Biochemist: The target is a SpoIIAA-like protein from Pontibacter, possibly just one domain, and the site spans helices, a strand and nearby loops. The binder is a nanobody.

The target sequence: MVISDSSYALVTYLKEADVLSISWKLKPDTDQFRNLYWQVLQFVKTNPKICYYSTDISRIGPFDAEQEIWLSREYYPQVSDIIGVDIYAAVIFSEGHFKALVNNYIASQLLPVHDFIHFNYFTDKAEAMDWLLYMQKGQDLAMVAKS

The starting nanobody: QVQLVETGGGLVQPGGSLRLSCTASGFTSREYFSNWVRQAPGKGLEWLSGILGNTGRTYYADSVKGRFTISRDNAKNTLYLQMNSLQPDDTAVYFCAKFGDDYDEELGLPLRRLYWGQGTQVTVSS

Structure prediction before any mutation:
């Protein structure tokens, strides 16, 4: 189900995988960035059971510091209020993200961690989807980490 | 508080090899990926290599491909850089840099950020 398809991003709900997917095509400006997340938030308001998310930034690289701060301080708390349980977010990136992170020295700035969001980072979209499906099946990752 | 400590630097002749180690302590949550970076005298930072925490996939800058190998020992919480065929242009301070979550005691909250070690000097000279 396509939620939004612009020159900058494709937002899809993959019903069989129960994953809300964002695939960035071009670097957004501030209005485009916030408008996309506003559209996602409206969809989440009517679908508050969606707990599995994928964001592909492999074509655009890391978000600007202002964009990451806005997500952390303004967007994620609203998602938490709507969903009320933990969510899982796969981020898909490329080798360019390693260089961009290091070349800026302090990538992503000071980003508050939201305990309800379980991030993981991938360079392969299929591996990201496998992880999200694994988390849906309720596997006990705590037992594996202790071994 | 996160501490990253690099060891294994030193003086080596051209064509020689060194193995750098980076041992992490104080990480209380999650590390997403790790990197080696260097800074040659009078120059900016140069990213060399990265490794994903979840899959172990590795990536290299063209300047070091085939000569340097990044690896990781999860049991020792240690990141390695094997450097072969060293040349004078490889002379630099080498840093490990880890992207992850941990508690920042000065700000009183957990942060997702890039954490840096203090660096280790590598000098390639005859």
């Amino acid at each position: 189900m396509v939620i939004s398809d612009s020159s900058y991003a494709l937002v899809t709900y993959l019903k069989e995988a129960d994953v809300l997917s964002i695939s960035w095509k071009l670097k957004p400006d501030t209005d485009q960035f916030r408008n996309l997340y506003w559209q996602v938030l409206q969809f989440v308001k009517t679908n508050p059971k969606i707990c599995y998310y994928s964001t592909d930034i492999s074509r655009i690289g890391p978000f600007d510091a202002e964009q990451e701060i806005w997500l952390s301080r303004e967007y994620y708390p609203q998602v938490s209020d709507i969903i009320g349980v933990d969510i899982y977010a796969a981020v898909i990136f490329s080798e360019g993200h390693f260089k961009a992170l290091v070349n800026n020295y302090i990538a992503s700035q000071l980003l508050p961690v939201h305990d309800f969001i379980h991030f993981n980072y991938f360079t392969d979209k299929a591996e990201a989807m496998d992880w999200l499906l694994y988390m849906q099946k309720g596997q006990d990752l705590a037992m594996v980490a202790k071994s | 508080q996160v501490q990253l400590v690099e060891t294994g630097g030193g003086l080596v002749q051209p064509g020689g090899s060194l193995r750098l180690s980076c041992t992490a302590s104080g990480f209380t949550s999650r590390e997403y990926f790790s990197n080696w970076v260097r800074q040659a005298p009078g120059k900016g930072l140069e990213w060399l290599s990265g490794i994903l925490g979840n899959t172990g996939r590795t990536y290299y800058a063209d300047s070091v491909k085939g000569r340097f190998t990044i690896s990781r020992d999860n049991a020792k919480n240690t990141l390695y850089l094997q450097m072969n065929s060293l040349q004078p242009d490889d002379t630099a301070v080498y840093f490990c840099a880890k992207f992850g979550d941990d508690y920042d005691e000065e700000l009183g909250l957990p942060l997702r950020r890039l954490y840096w070690g203090q660096g280790t000097q590598v000098t390639v000279s005859s």

How do they meet?

Structural biologist: The nanobody's CDR2 lies by the target strand around N120 to F122, and CDR3 follows the target loop at L111 to V113. CDR1 and framework residues cover a helix bearing the target's F98 and V102. Numbering runs sequentially along each chain, not by an antibody scheme. All these structures and binding effects are computed estimates that experiments would have to confirm.

Biochemist: The first round makes the nanobody replacements L52N, P110D and R112I. What happens?

Structural biologist: A large predicted loss, with no reliable pose. Originally, L52 touches the target's F93 and P110 its V113, while R112 forms a salt bridge with its E68 and a hydrogen bond to its Y121. Making two nonpolar contacts polar and removing the positive charge could each hurt.

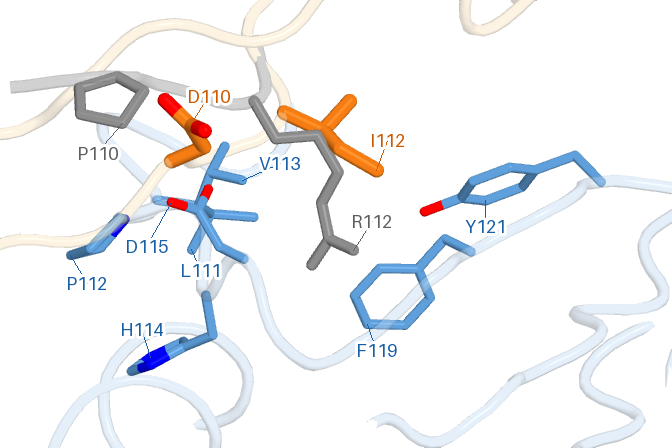
R112I and P110D overlaid on the earlier pose near target L111, V113 and Y121, with old side chains gray, new ones orange and target residues blue. Here and below, any dashes link polar atoms that lie close in one sampled model; the description keeps to bonds found in a majority of the models.

Biochemist: What about L52T, N54H and Y59L?

Structural biologist: That variant underperforms badly in silico and cannot be placed with confidence. Leucine cannot reproduce Y59's hydrogen bond to target T123, and threonine offers target F93 less nonpolar surface, but the three effects cannot be separated.

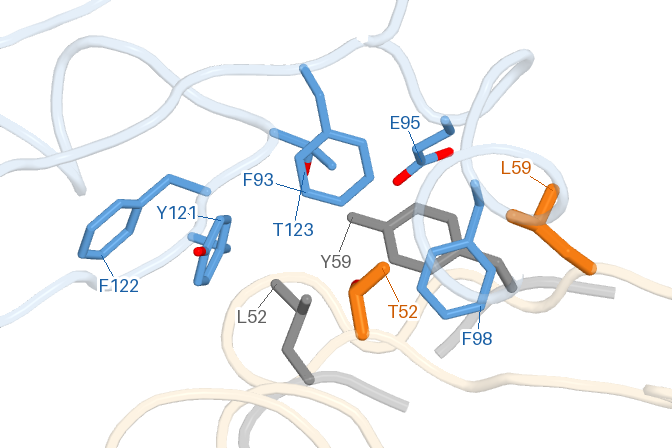
Y59L and L52T beside target F93, E95, F98 and T123.

Biochemist: And F99N with L109E?

Structural biologist: Far less likely to bind, by the model. In the starting design, F99 rests against target Y121 and L109 against target P112. Both become polar, but without a dependable new pose I cannot blame either one.

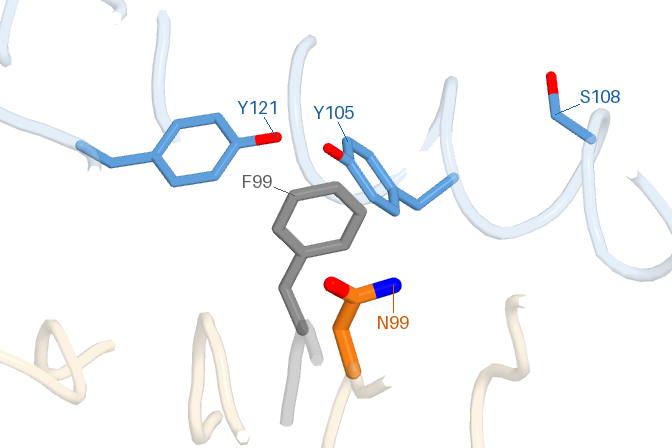
F99N among target Y105, S108 and Y121.

Biochemist: Suppose F99N comes with R57K instead?

Structural biologist: The predicted effect is strongly negative, so the starting design remains the incumbent, our best so far. R57 pairs with the target's acidic D124 and E127. Lysine keeps the charge but lacks arginine's broad hydrogen-bonding head, which might matter, although the pose is uncertain and F99N confounds the comparison.

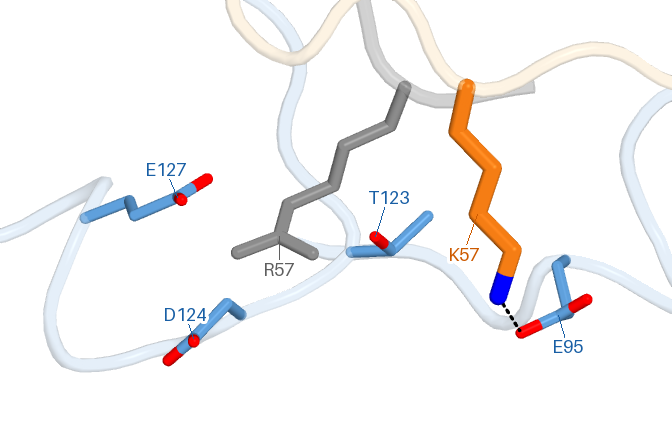
R57K near target D124 and E127.

Biochemist: How do N54F and P110Y fare?

Structural biologist: They give a predicted gain, and both enter the incumbent. Position 54 trades hydrogen bonds to target N120 and the Y121 backbone for packing against N120, F122 and W131, suggesting that this aromatic patch suits a ring. Y110 preserves proline's packing and backbone hydrogen bond with target V113. The binder's L52 and T55 also reach target F122, though contacts with target D124 and P112 are lost. Neither replacement can take sole credit.

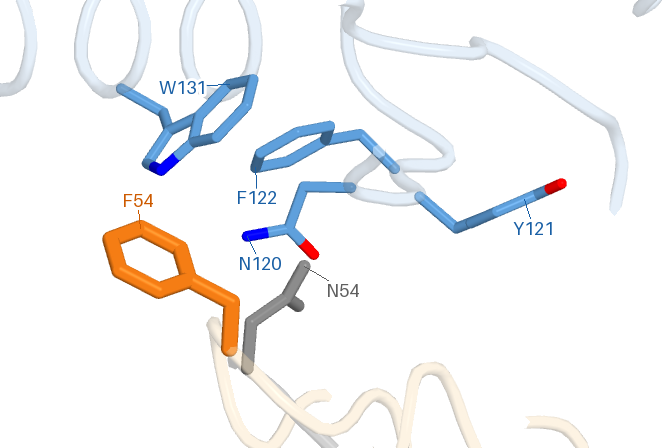
N54F with target N120, F122 and W131.

Biochemist: What do S29F and D102E do on that background?

Structural biologist: The variant is predicted to bind far worse. Neither original residue touches the target consistently, and no convincing pose emerges, so the contacts do not explain this result.

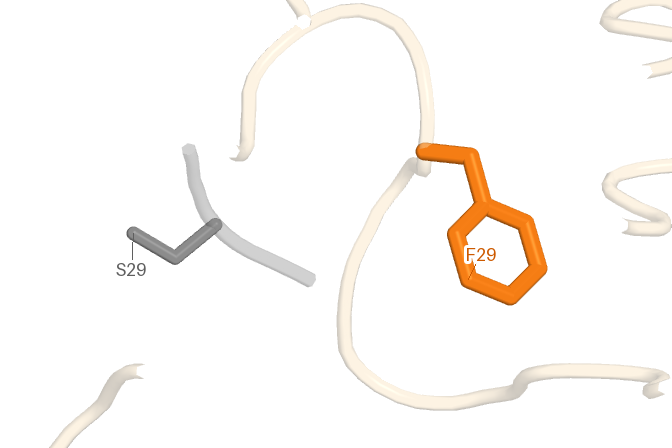
S29F overlaid on the earlier pose, with no target residue close enough to draw.

Biochemist: And Y32L together with L114Y?

Structural biologist: A large predicted loss. Position 32 keeps target Y121 but loses F119, while position 114 shifts from target V102 to Y105. The binder's R113 picks up target L110, but R112 loses its hydrogen bond to Y121. The bulkier residue at 114 may be nudging CDR3 out of place.

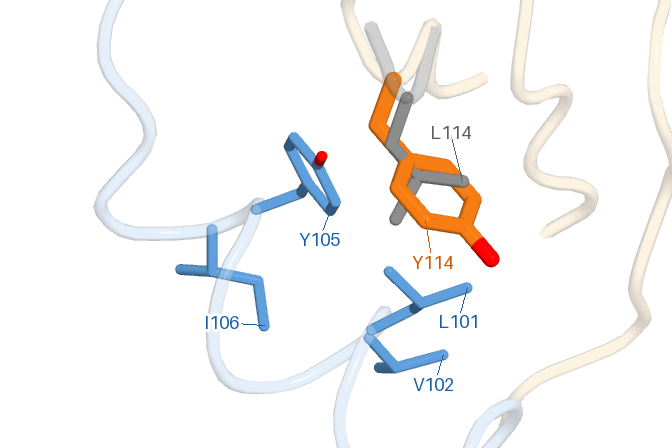
L114Y beside target V102, Y105 and I106.

Biochemist: What if L114Y is paired with Y59A?

Structural biologist: It underperforms the incumbent in silico. Alanine still touches target E95 and F98 but gives up T123, hydrogen bond included. Y114 again moves to target Y105, and the binder's V37 loses target V102. Two losses sharing L114Y cast suspicion on it without isolating it.

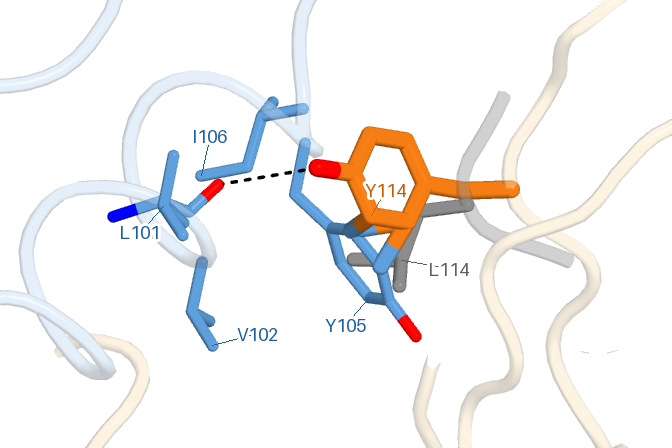
L114Y with target L101, V102 and Y105.

Biochemist: Then Y59A with F99N?

Structural biologist: This pair outperforms the incumbent in silico and is carried forward. A59 retains only target F98, and position 99 switches from target Y121 to Y105. Elsewhere, the binder's R30 gains a hydrogen bond to the target's D115 backbone, F33 reaches its Y105 and L52 its Y121, while some packing on target F93, V102 and F119 disappears. Smaller side chains may let the interface resettle. Both replacements appear in earlier losing variants, so their company evidently matters.

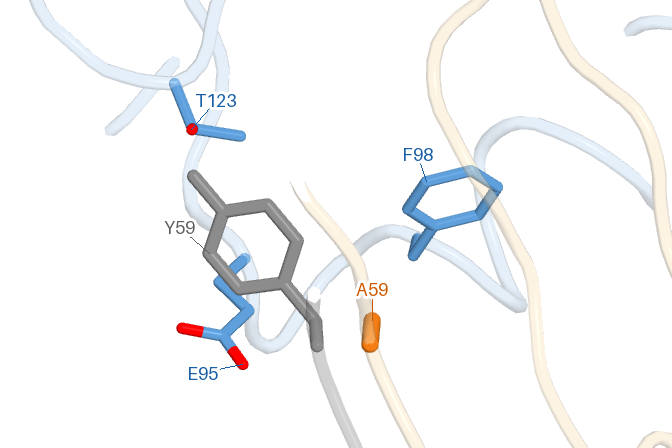
Y59A near target E95, F98 and T123.

Biochemist: What comes of R57Y and D101F?

Structural biologist: The predicted effect is strongly negative. Y57 lies against target E95 and T123, but the salt bridge to E127 is gone, and binder L52 loses target F122. F101 touches target V113, as aspartate does. Losing the charge pair is a plausible cost, apparently not offset by a new hydrogen bond from the binder's G100 backbone to target Y105.

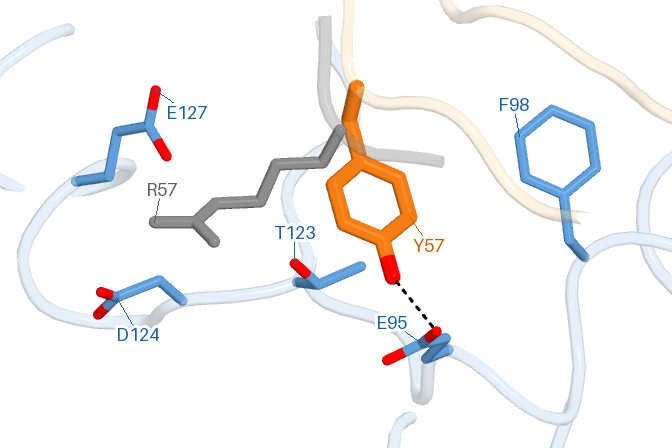
R57Y among target E95, T123 and E127.

Biochemist: How about R30N, G50F and L109W?

Structural biologist: Much less likely to bind, by the model, with no settled pose. R30 hydrogen-bonds to target H118 and the backbone of D115 and I117, which a shorter asparagine may not reach. G50 only grazes target F98, so a ring there could crowd it, and tryptophan adds bulk where L109 meets target P112.

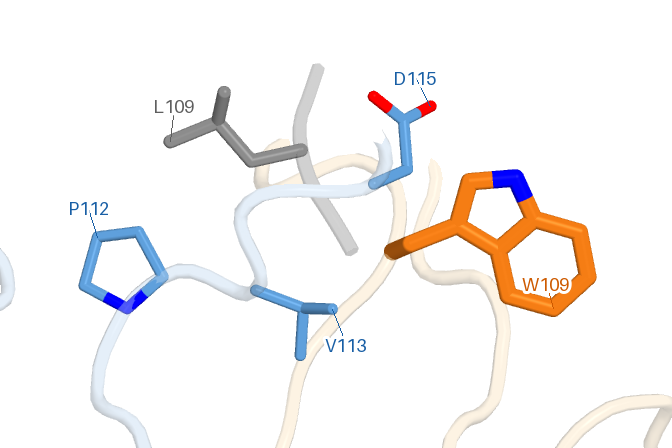
L109W overlaid on the earlier pose near target P112, V113 and D115.

Biochemist: And the round with F33Y and A59N?

Structural biologist: It brings a large predicted loss and no trustworthy pose. F33 sits against the target's F98, V102 and Y105, and A59 also touches F98. Both replacements add polar groups to that hydrophobic surface, where burying them may be costly.

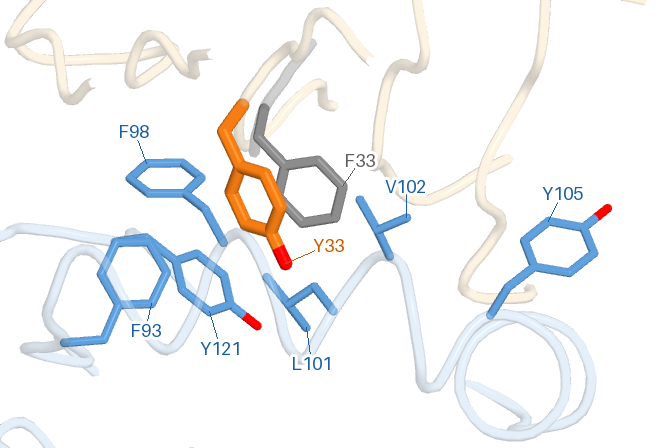
F33Y beside target F98, V102 and Y105.

Biochemist: What about A59N with Y110A and R112I?

Structural biologist: That combination is predicted to bind far worse, and its placement is unresolved. In the incumbent, R112 lies along target Y105, S108 and Q109, hydrogen-bonding to S108 and the backbone of L110 and L111. Isoleucine could keep backbone bonds in principle, but lacks arginine's reach and polar tip. Y110A also removes a ring beside target V113, and A59N may contribute.

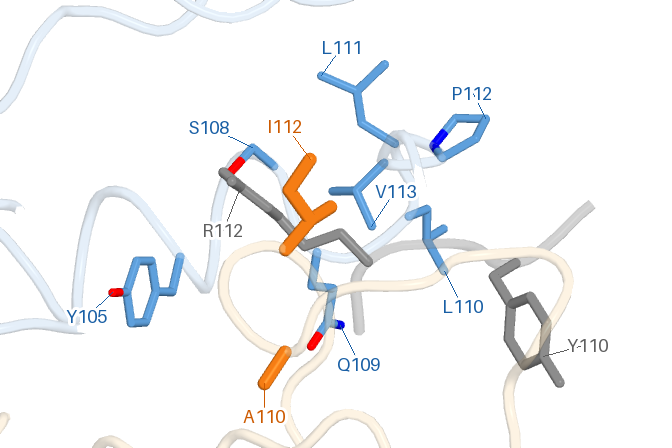
R112I and Y110A along target Y105 and S108 to V113.

Biochemist: What is the effect of Y32L, F54Y and L109Y?

Structural biologist: The predicted effect is positive, and this becomes the incumbent. L32 keeps target Y121 while releasing Y105 and F119. Y54 holds the same target N120, F122 and W131 patch, and Y109 stays on target P112. The binder's R30 gains a hydrogen bond to the target backbone at F119 and loses one at D115. These contacts do not clearly explain the gain, though they suggest position 32 need not be aromatic.

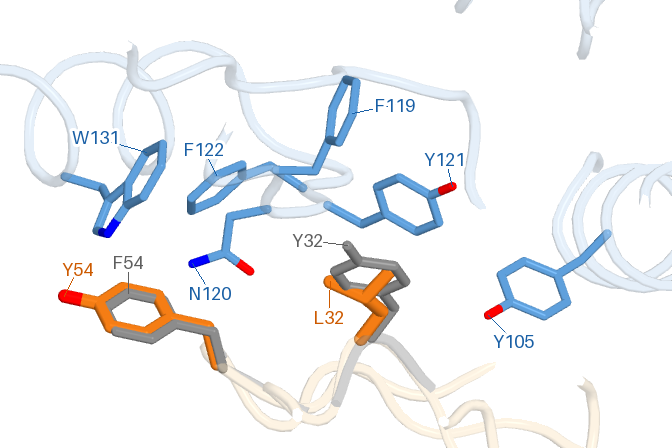
F54Y and Y32L with target F119 to F122 and W131.

Biochemist: And F33S plus Y54L?

Structural biologist: It underperforms heavily in silico, leaving no credible pose. Serine would give up much of F33's packing against target F98, V102, Y105 and Y121, while leucine removes the flat ring facing target F122 and W131. Either could be responsible.

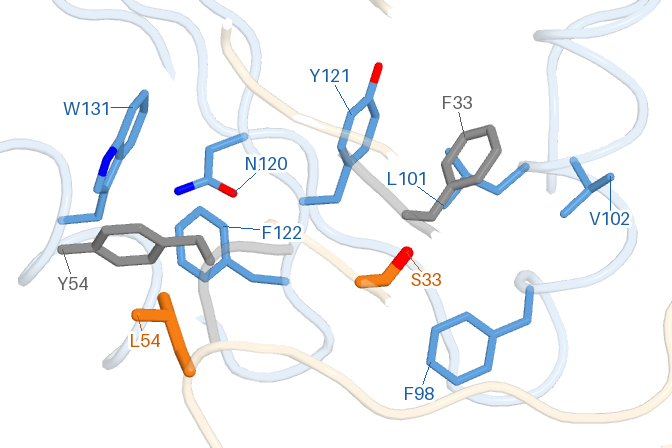
F33S and Y54L near target F98, V102, F122 and W131.

Biochemist: How do N35D, R57L and R113Y turn out?

Structural biologist: As a large predicted loss, again without a reliable pose. N35D puts a charge beside the target's nonpolar V102, and R57L removes the partner for its E127. R113 only brushes target Y105, Q109 and L110, so its part is harder to judge.

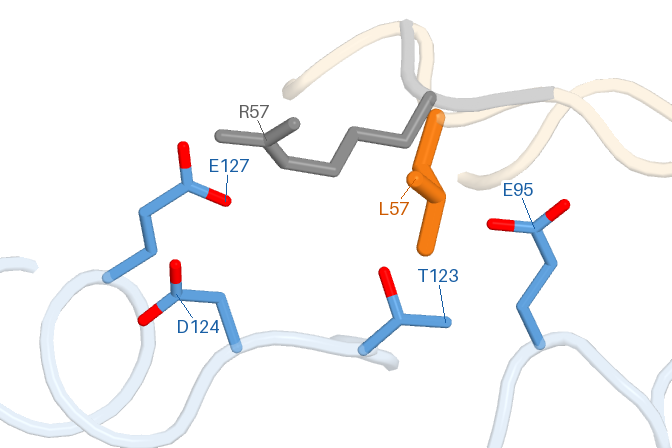
R57L overlaid on the earlier pose beside target E95, D124 and E127.

Biochemist: Which design is best overall?

Structural biologist: The one carrying Y32L, N54Y, Y59A, F99N, L109Y and P110Y. It is predicted to bind far better than the start, with a confidently modelled interface.

Its sequence: QVQLVETGGGLVQPGGSLRLSCTASGFTSRELFSNWVRQAPGKGLEWLSGILGYTGRTAYADSVKGRFTISRDNAKNTLYLQMNSLQPDDTAVYFCAKNGDDYDEELGYYLRRLYWGQGTQVTVSS

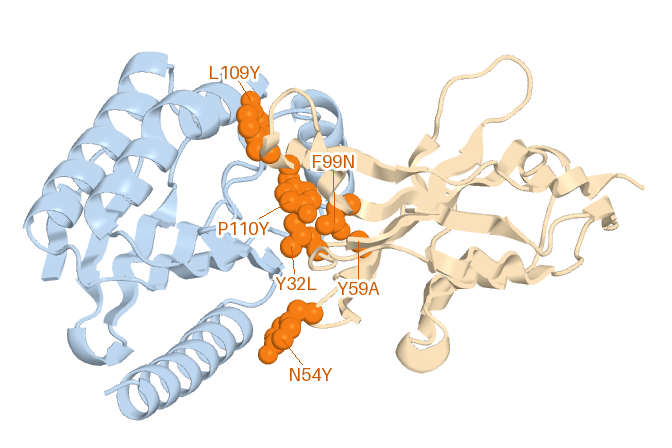
The final complex, with the target pale blue, the binder pale orange and side chains that differ from the start as orange spheres.

Biochemist: So what does this target want from a binder?

Structural biologist: The predictions favor an aromatic ring at binder position 54 against target F122 and W131, with a hydrophobic L52 alongside. They favor phenylalanine at 33 on the target's F98, V102 and Y105 surface, and arginine at 57 opposite its E127. In CDR3, tyrosines at 109 and 110 suit target P112 and V113, while Y110 and R112 hold that loop through backbone hydrogen bonds. Smaller residues at binder 59 and 99 work as a pair, and leucine can serve at 32.

The predictions disfavor variants that replace the binder's arginines at 30, 57 or 112, add polarity at 33 or 52, or put tyrosine at 114. Every round changes several residues, so these preferences are inferences from combinations and may shift on another background.